Scientist: The target is ATP-dependent Clp protease proteolytic subunit 2, with this sequence: MRAASQGRYTGPQAESRYVIPRFVERTSQGVREYDPYAKLFEERVIFLGVQIDDASANDVMAQLLCLESMDPDRDISVYINSPGGSFTALTAIYDTMQYVKPDVQTVCMGQAASAAAVLLAAGTPGKRMALPNARVLIHQPYSETGRGQVSDLEIAANEILRMRSQLEEMLAKHSTTPVEKIREDIERDKILTAEDALSYGLIDQIITTRKMDNSSLR

The starting minibinder is: MIDFIREVMLKFRGMSDEEAYEYARRVIEEYGGDVEEFEREYERFVEAGINPQAASALAFFKVMMALSQ

Predicted structure:
Amino acid sequence: MRAASQGRYTGPQAESRYVIPRFVERTSQGVREYDPYAKLFEERVIFLGVQIDDASANDVMAQLLCLESMDPDRDISVYINSPGGSFTALTAIYDTMQYVKPDVQTVCMGQAASAAAVLLAAGTPGKRMALPNARVLIHQPYSETGRGQVSDLEIAANEILRMRSQLEEMLAKHSTTPVEKIREDIERDKILTAEDALSYGLIDQIITTRKMDNSSLR
Amino acid sequence: MIDFIREVMLKFRGMSDEEAYEYARRVIEEYGGDVEEFEREYERFVEAGINPQAASALAFFKVMMALSQ
Repeated sequence: MRAASQGRYTGPQAESRYVIPRFVERTSQGVREYDPYAKLFEERVIFLGVQIDDASANDVMAQLLCLESMDPDRDISVYINSPGGSFTALTAIYDTMQYVKPDVQTVCMGQAASAAAVLLAAGTPGKRMALPNARVLIHQPYSETGRGQVSDLEIAANEILRMRSQLEEMLAKHSTTPVEKIREDIERDKILTAEDALSYGLIDQIITTRKMDNSSLR
Repeated sequence: MIDFIREVMLKFRGMSDEEAYEYARRVIEEYGGDVEEFEREYERFVEAGINPQAASALAFFKVMMALSQ
């Protein structure tokens, strides 16, 4: 990490360095401490709060299949606050979300960028949500520019075009917005507010109060 | 491979915690998976507060996915 640009990284920003916020529960056997993600998992909530890569994709897949195995008839919730990531890893999560029997609710809690926007939109129709200040970013897949010959640059550019086409198709499949407009917006790295995402057809509801959480259980 | 893993995990639903653990362990052994890794991962999940049946399922997934590498 370049020290010049990260003067105050001491907290949890750059690495999930947390003051271990232990959930403490009193039991007949004494005091028990819980991992925060284990607590969410007990509530059938999968929190996707990191970049999408092979490791995080495997974790989400495992959780989806596990929650299905425990109860194939109760909804699973995926809470999303992710900058996106690997398109290959995205497809593993995406396919698993479509594969499992339970409905999969999706909730954008902060941001859902590129690959993560696809996952948000791929939730069960009618159960795709965002908090009021969430942002949905639909922008071009990132690729590092190589330092090779012209042919290496052409190969990289062709791969980006393929990924863009896949992103366009997946968003169009899960949106009410015509593919032509999606293509234009991806080209311009468009940022959608929660209201924009609703109009775009990527989500079904904006969650404005705690009381609305109960309506998603029906 | 995913289809197989999912179908095995779905069977855990009708089992007690102990039955699911032993079933997962047995399937791993039959397919040449790392049973000791399964046991370690199971304990790690239980220690983290995951209920035992879910811990068996998560550990099973991890070990079986490693076989597909």

Every structure and binding outcome here comes from computation, not from measurement.

What does Met9 to Ile, in the binder's first helix, do?

Colleague: Predicted affinity falls. Met9 lies against the target's Leu65 and Cys66. Ile keeps Leu65 and adds a backbone hydrogen bond to target Ser69, but loses Cys66. Contacts also shift elsewhere, with the binder's Arg13 and Ala54 leaving target Met70. The shorter, branched side chain probably lacks methionine's reach, and the start remains the running best.

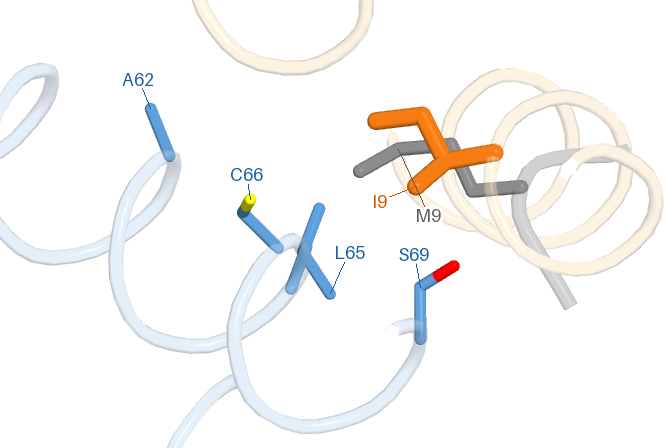
Met9 to Ile, with the old side chain gray, the new one orange, and target Ala62, Leu65, Cys66 and Ser69 blue. Here and below, any dashes link polar atoms that lie close in one sampled model; the description keeps to bonds found in a majority of the models.

Scientist: What about Leu58 to Tyr, in the binder's fourth helix?

Colleague: That mutant ranks far worse. Leu58 nestles among the target's Phe41, Ala62 and Cys66, a largely nonpolar helical surface. With Tyr, the binder cannot be placed reliably. A large ring with a polar hydroxyl may be more than this spot can accommodate.

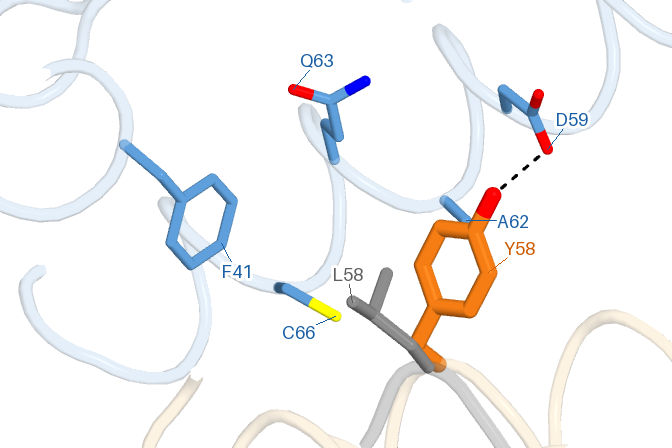
Leu58 to Tyr beside target Phe41, Asp59, Ala62, Gln63 and Cys66.

Scientist: And Leu58 to Ile, at the same position?

Colleague: It is predicted to bind far more weakly. The contacts with target Phe41, Ala62 and Cys66 give way to an uncertain arrangement. Ile matches leucine's size and greasiness but branches nearer the backbone, which suggests that shape matters here.

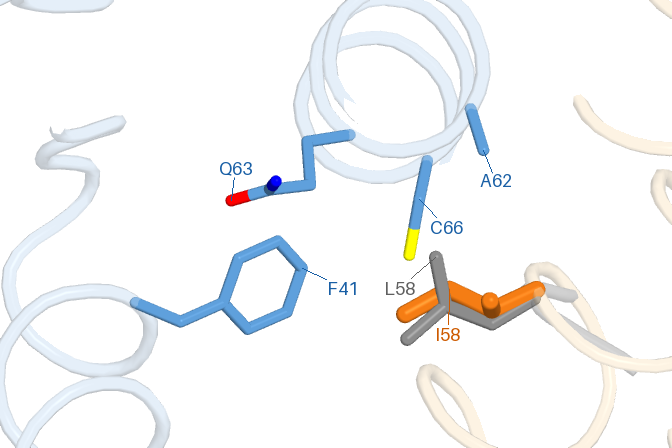
Leu58 to Ile laid onto the earlier design's pose, with target Phe41, Ala62, Gln63 and Cys66.

Scientist: A turn further along that helix, how does Phe61 to Pro fare?

Colleague: The calculation strongly disfavors it. The binder's Phe61 covers the target's Met61, Ala62 and Leu65, whereas the mutant finds no dependable position. Proline removes that broad nonpolar face and lacks the backbone NH used in helical hydrogen bonding, so both effects could contribute.

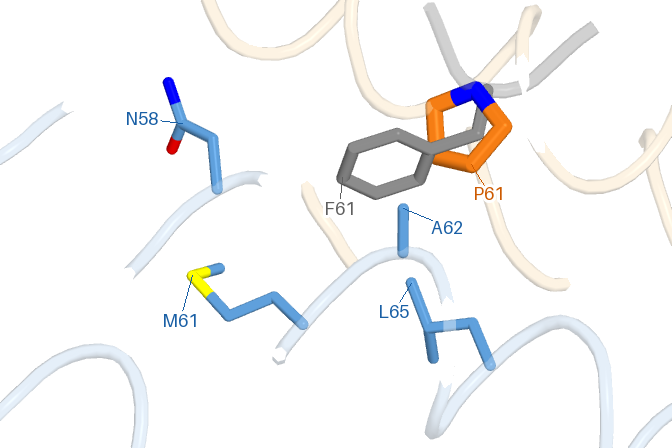
Phe61 to Pro near target Asn58, Met61, Ala62 and Leu65.

Scientist: Back in the binder's first helix, what happens with Leu10 to Gly?

Colleague: Predicted affinity falls steeply. Leu10 rests against target Glu68, and with Gly the complex is too uncertain to describe. The cause could be the lost contact or glycine's tendency to loosen helices, and this mutant alone cannot separate them.

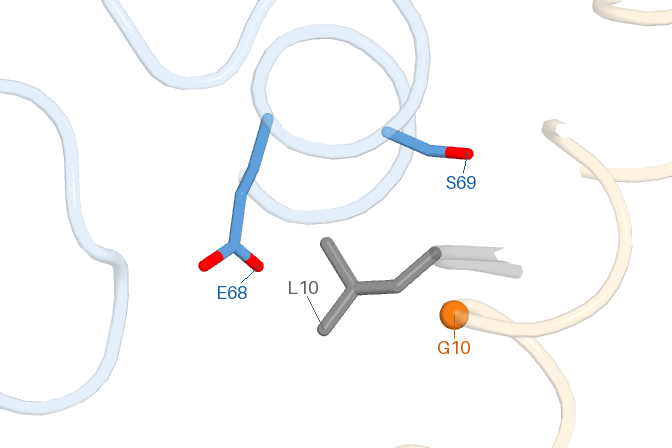
Leu10 to Gly alongside target Glu68 and Ser69.

Scientist: How does the binder respond to Phe61 to Leu?

Colleague: It becomes a much poorer predicted binder, with no trustworthy placement. Leu is hydrophobic and suits a helix, so those properties alone seem insufficient. It probably cannot cover target Met61, Ala62 and Leu65 as the flat ring does.

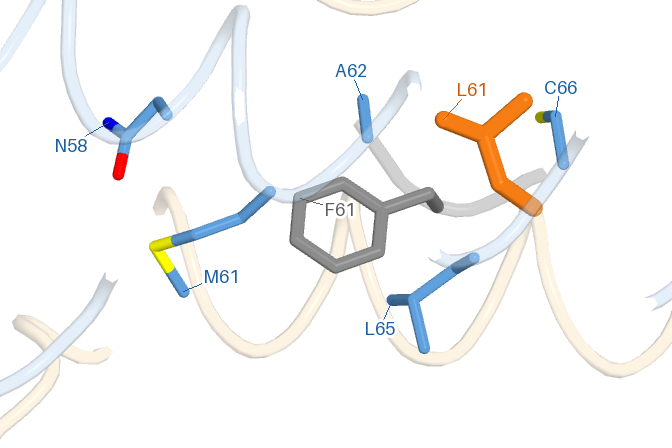
Phe61 to Leu with target Asn58, Met61, Ala62, Leu65 and Cys66.

Scientist: And to Phe61 to Lys?

Colleague: This ranks far worse than the running best, and no clear binding arrangement emerges. Lys would bring a flexible, charged side chain to the nonpolar target patch beneath the ring, where burying a charge is likely to be costly.

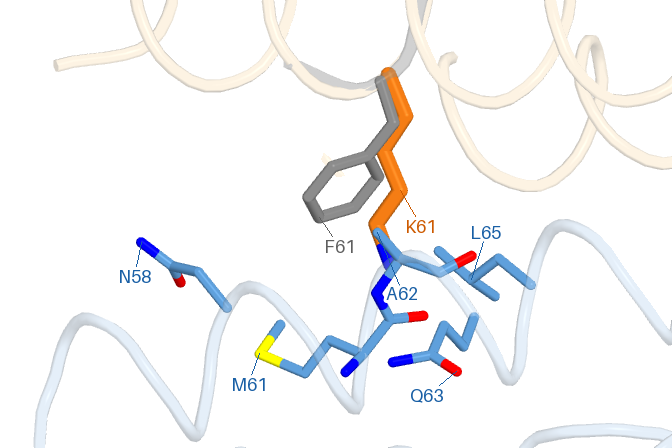
Phe61 to Lys laid onto the earlier design's pose, with target Asn58, Met61, Ala62, Gln63 and Leu65.

Scientist: What does Arg6 to His do in the binder's first helix?

Colleague: The mutant is predicted to bind more weakly. Arg6 runs along the target's Leu65, Glu68 and Tyr99 and forms a salt bridge with Glu68. His still meets Leu65 and Tyr99 and hydrogen bonds to Glu68 and Tyr99. However, the salt bridge goes, as does the hydrogen bond from binder Asp3 to Tyr99. A mostly neutral ring seems only a partial substitute for the charge pair.

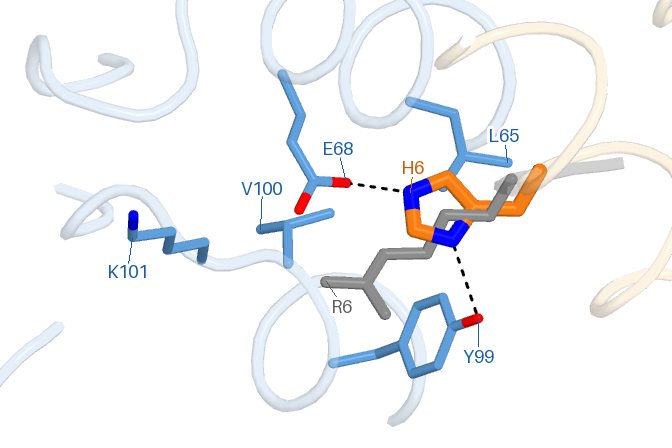
Arg6 to His among target Leu65, Glu68, Tyr99, Val100 and Lys101.

Scientist: What if the replacement is Arg6 to Met?

Colleague: Predicted affinity drops sharply, and the binder's position becomes uncertain. Met can imitate arginine's nonpolar stem but offers no charge or hydrogen bond donor to target Glu68. Taken with His, this suggests that the polar interaction matters.

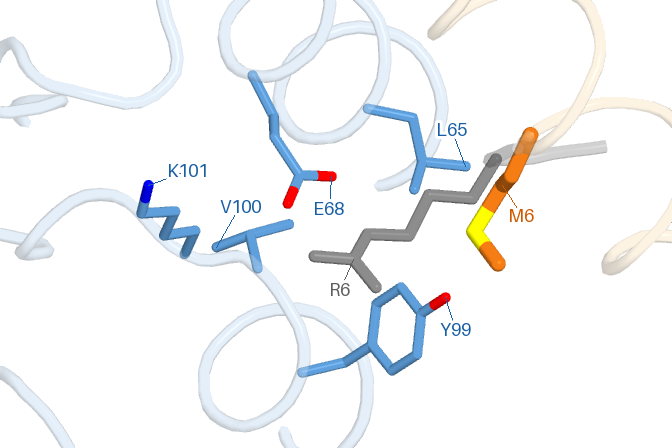
Arg6 to Met among target Leu65, Glu68, Tyr99, Val100 and Lys101.

Scientist: What about Gln53 to Arg, in the binder's fourth helix?

Colleague: Predicted affinity rises, and this mutant becomes the running best. Neither Gln nor Arg touches the target consistently. Elsewhere, binder Leu58 gains target Gln63, and binder Arg13 loses target Met70. Both shifts also accompany Met9 to Ile, so the contacts do not explain the gain.

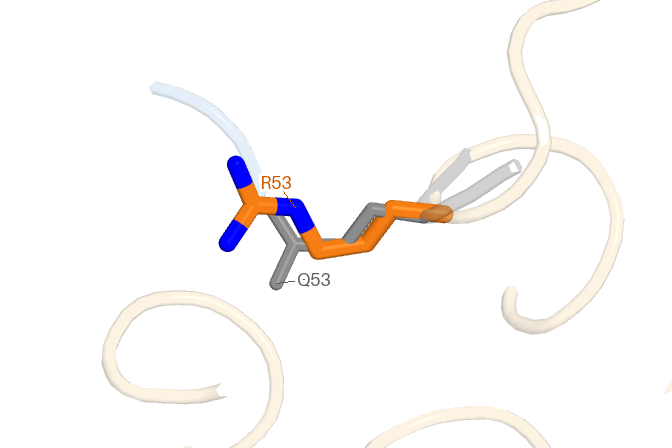
Gln53 to Arg, with no target residue close enough to be drawn.

Scientist: With Arg53 carried forward, how does Ile50 to Leu fare, in the loop before that helix?

Colleague: It is strongly disfavored by the calculation, so Ile stays. Both side chains sit against the target's Ala38 and Phe41, although binder Leu58 loses target Gln63 in the mutant. The altered branching may disturb the fit, but such modest contact changes hardly account for so large a drop.

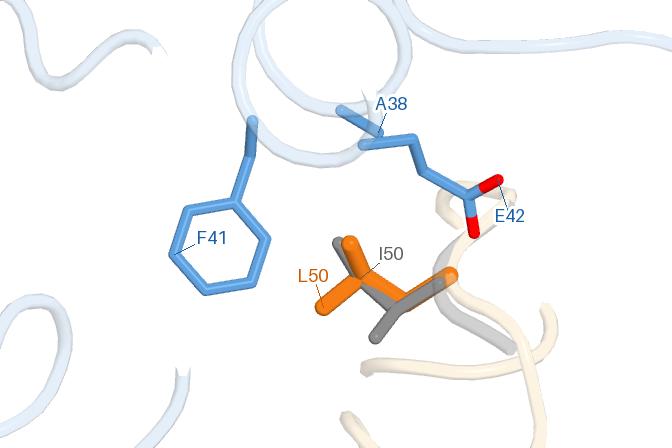
Ile50 to Leu beside target Ala38, Phe41 and Glu42.

Scientist: And Phe45 to Leu, in the binder's third helix?

Colleague: This mutant is predicted to bind more tightly, so Leu45 joins Arg53 in the running best. Neither Phe nor Leu has a lasting contact with the target. An effect on how the binder's own helices settle together is possible, but the contacts offer no explanation.

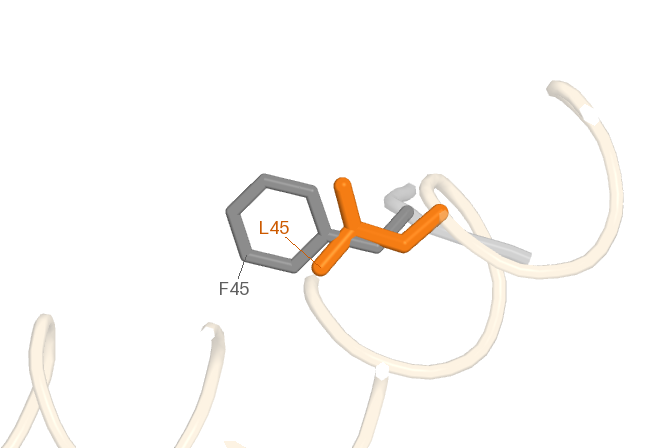
Phe45 to Leu, with no target residue near enough to show.

Scientist: What comes of Asp3 to Glu, near the start of the binder's first helix?

Colleague: It ranks about the same, and Asp is retained. Asp3 hydrogen bonds to target Tyr99, while the longer Glu keeps the charge but only grazes that residue. The hydrogen bond apparently contributes little.

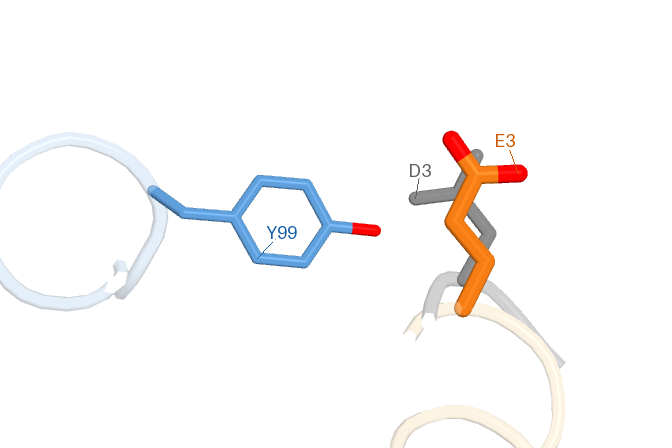
Asp3 to Glu next to target Tyr99.

Scientist: Returning to the binder's fourth helix, what does Leu58 to Ala do?

Colleague: It makes a far poorer predicted binder. In the running best, Leu58 contacts target Phe41, Ala62, Gln63 and Cys66, while the mutant has no reliable docking position. A methyl group probably leaves that space underfilled. Together with Tyr and Ile, this points to a need for both leucine's size and its shape.

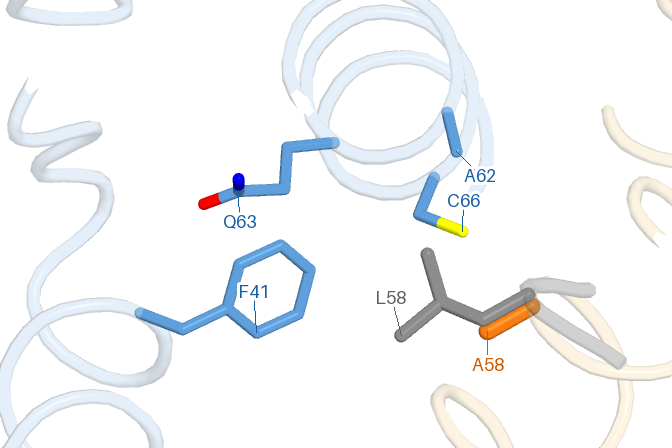
Leu58 to Ala with target Phe41, Ala62, Gln63 and Cys66.

Scientist: How about Phe61 to Tyr, in the same helix?

Colleague: Predicted affinity falls a long way. Phe61 lies over target Asn58, Met61, Ala62 and Leu65 in the running best. With Tyr, the binder shifts and the ring meets target Leu161 instead. The backbone hydrogen bond between binder Ala48 and target Asp35 also disappears. The original site may have no room or partner for the hydroxyl.

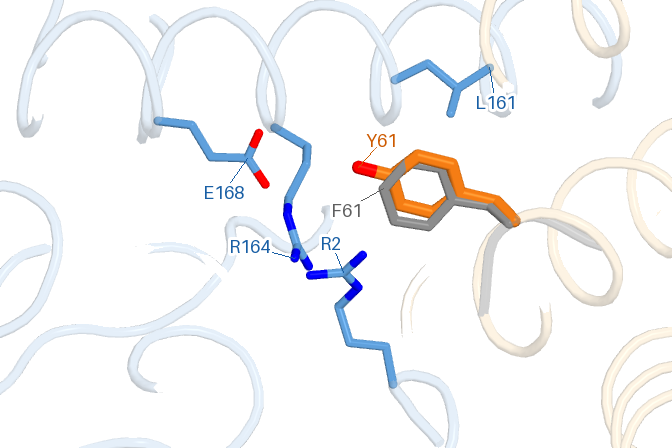
Phe61 to Tyr, with the old binder laid onto the new pose near target Arg2, Leu161, Arg164 and Glu168.

Scientist: What happens with Glu47 to Gln, in the binder's third helix?

Colleague: Predicted binding is essentially unchanged, and the replacement is not kept. Glu47 only brushes Arg32 and Glu33 on a target strand, and Gln makes no persistent contact. The negative charge seems dispensable at this edge.

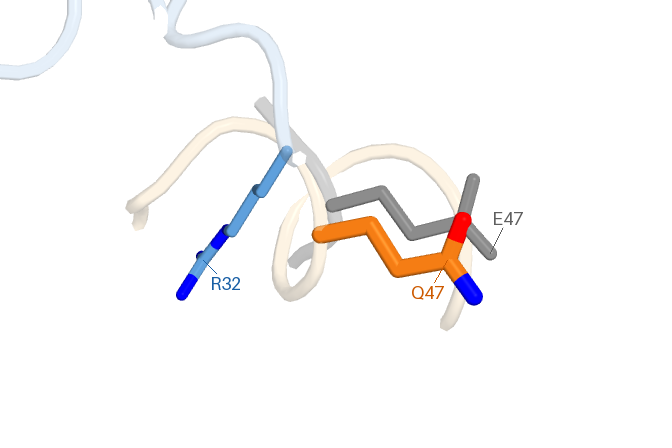
Glu47 to Gln near target Arg32.

Scientist: And Glu39 to Ile, earlier in that helix?

Colleague: The calculation has no real preference, so Glu stays. Neither residue engages the target steadily, which may be why exchanging a charged side chain for a hydrophobic one matters so little.

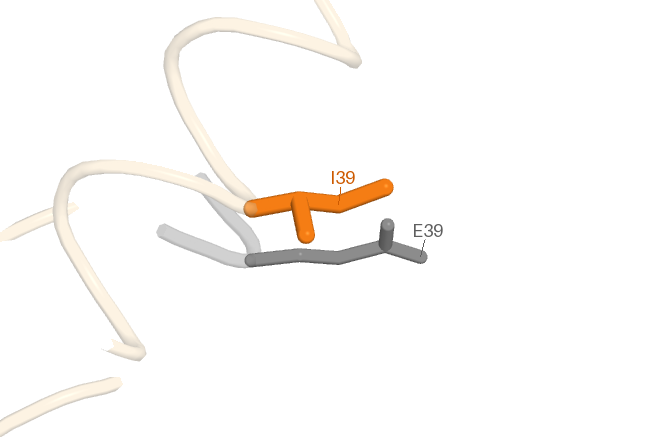
Glu39 to Ile, with no target residue within drawing range.

Scientist: What does Leu10 to Ser do in the binder's first helix?

Colleague: It ranks about level with the running best, which keeps Leu. Ser gives up the contact with target Glu68, and binder Met9 loses target Cys66. Meanwhile, binder Arg6 gains hydrogen bonds to the side chain and backbone of target Tyr99, which may compensate. Leucine's bulk thus appears optional, making helix flexibility the likelier problem with Gly, although that replacement is in the starting design.

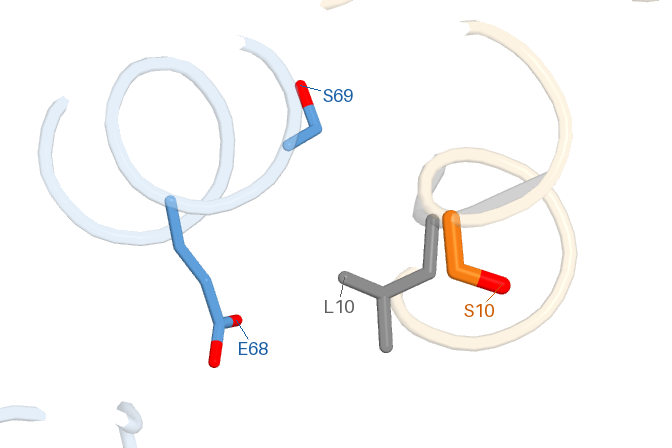
Leu10 to Ser alongside target Glu68 and Ser69.

Scientist: Which design is best overall?

Colleague: The one carrying Gln53 to Arg and Phe45 to Leu, which ranks far better than the start and has a confidently predicted interface: MIDFIREVMLKFRGMSDEEAYEYARRVIEEYGGDVEEFEREYERLVEAGINPRAASALAFFKVMMALSQ

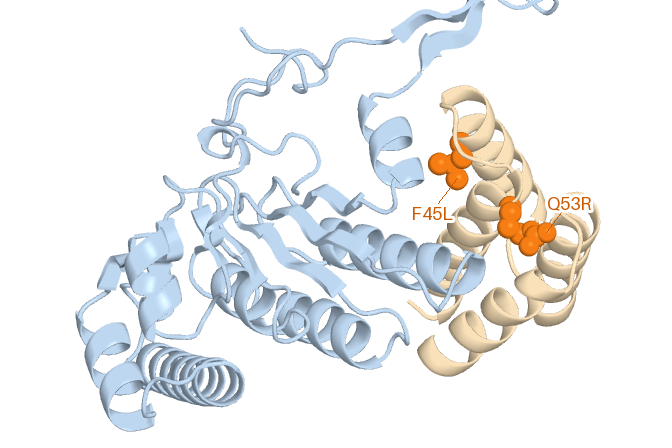
The whole final complex, with the target pale blue, the binder pale orange, and the changed side chains Leu45 and Arg53 as orange spheres.

Scientist: So what does this target want from a binder?

Colleague: The predictions favor closely fitted nonpolar side chains against its helices. That means binder Phe61 over target Asn58, Met61, Ala62 and Leu65, binder Leu58 against target Phe41, Ala62, Gln63 and Cys66, and binder Ile50 beside target Ala38 and Phe41. From the binder's first helix, they favor a flexible Met9 near target Leu65 and Cys66, and a positive Arg6 paired with target Glu68. They also prefer Leu45 and Arg53 in the binder, though neither makes steady contact.

The calculation tolerates the replacements tried at binder positions 3, 39 and 47, as well as Ser at 10. It argues against Gly at 10, losing the charge at 6, and shrinking or adding polar groups at 58 and 61. Even conservative exchanges, such as swapping Leu and Ile at 50 or 58, carry a large predicted cost.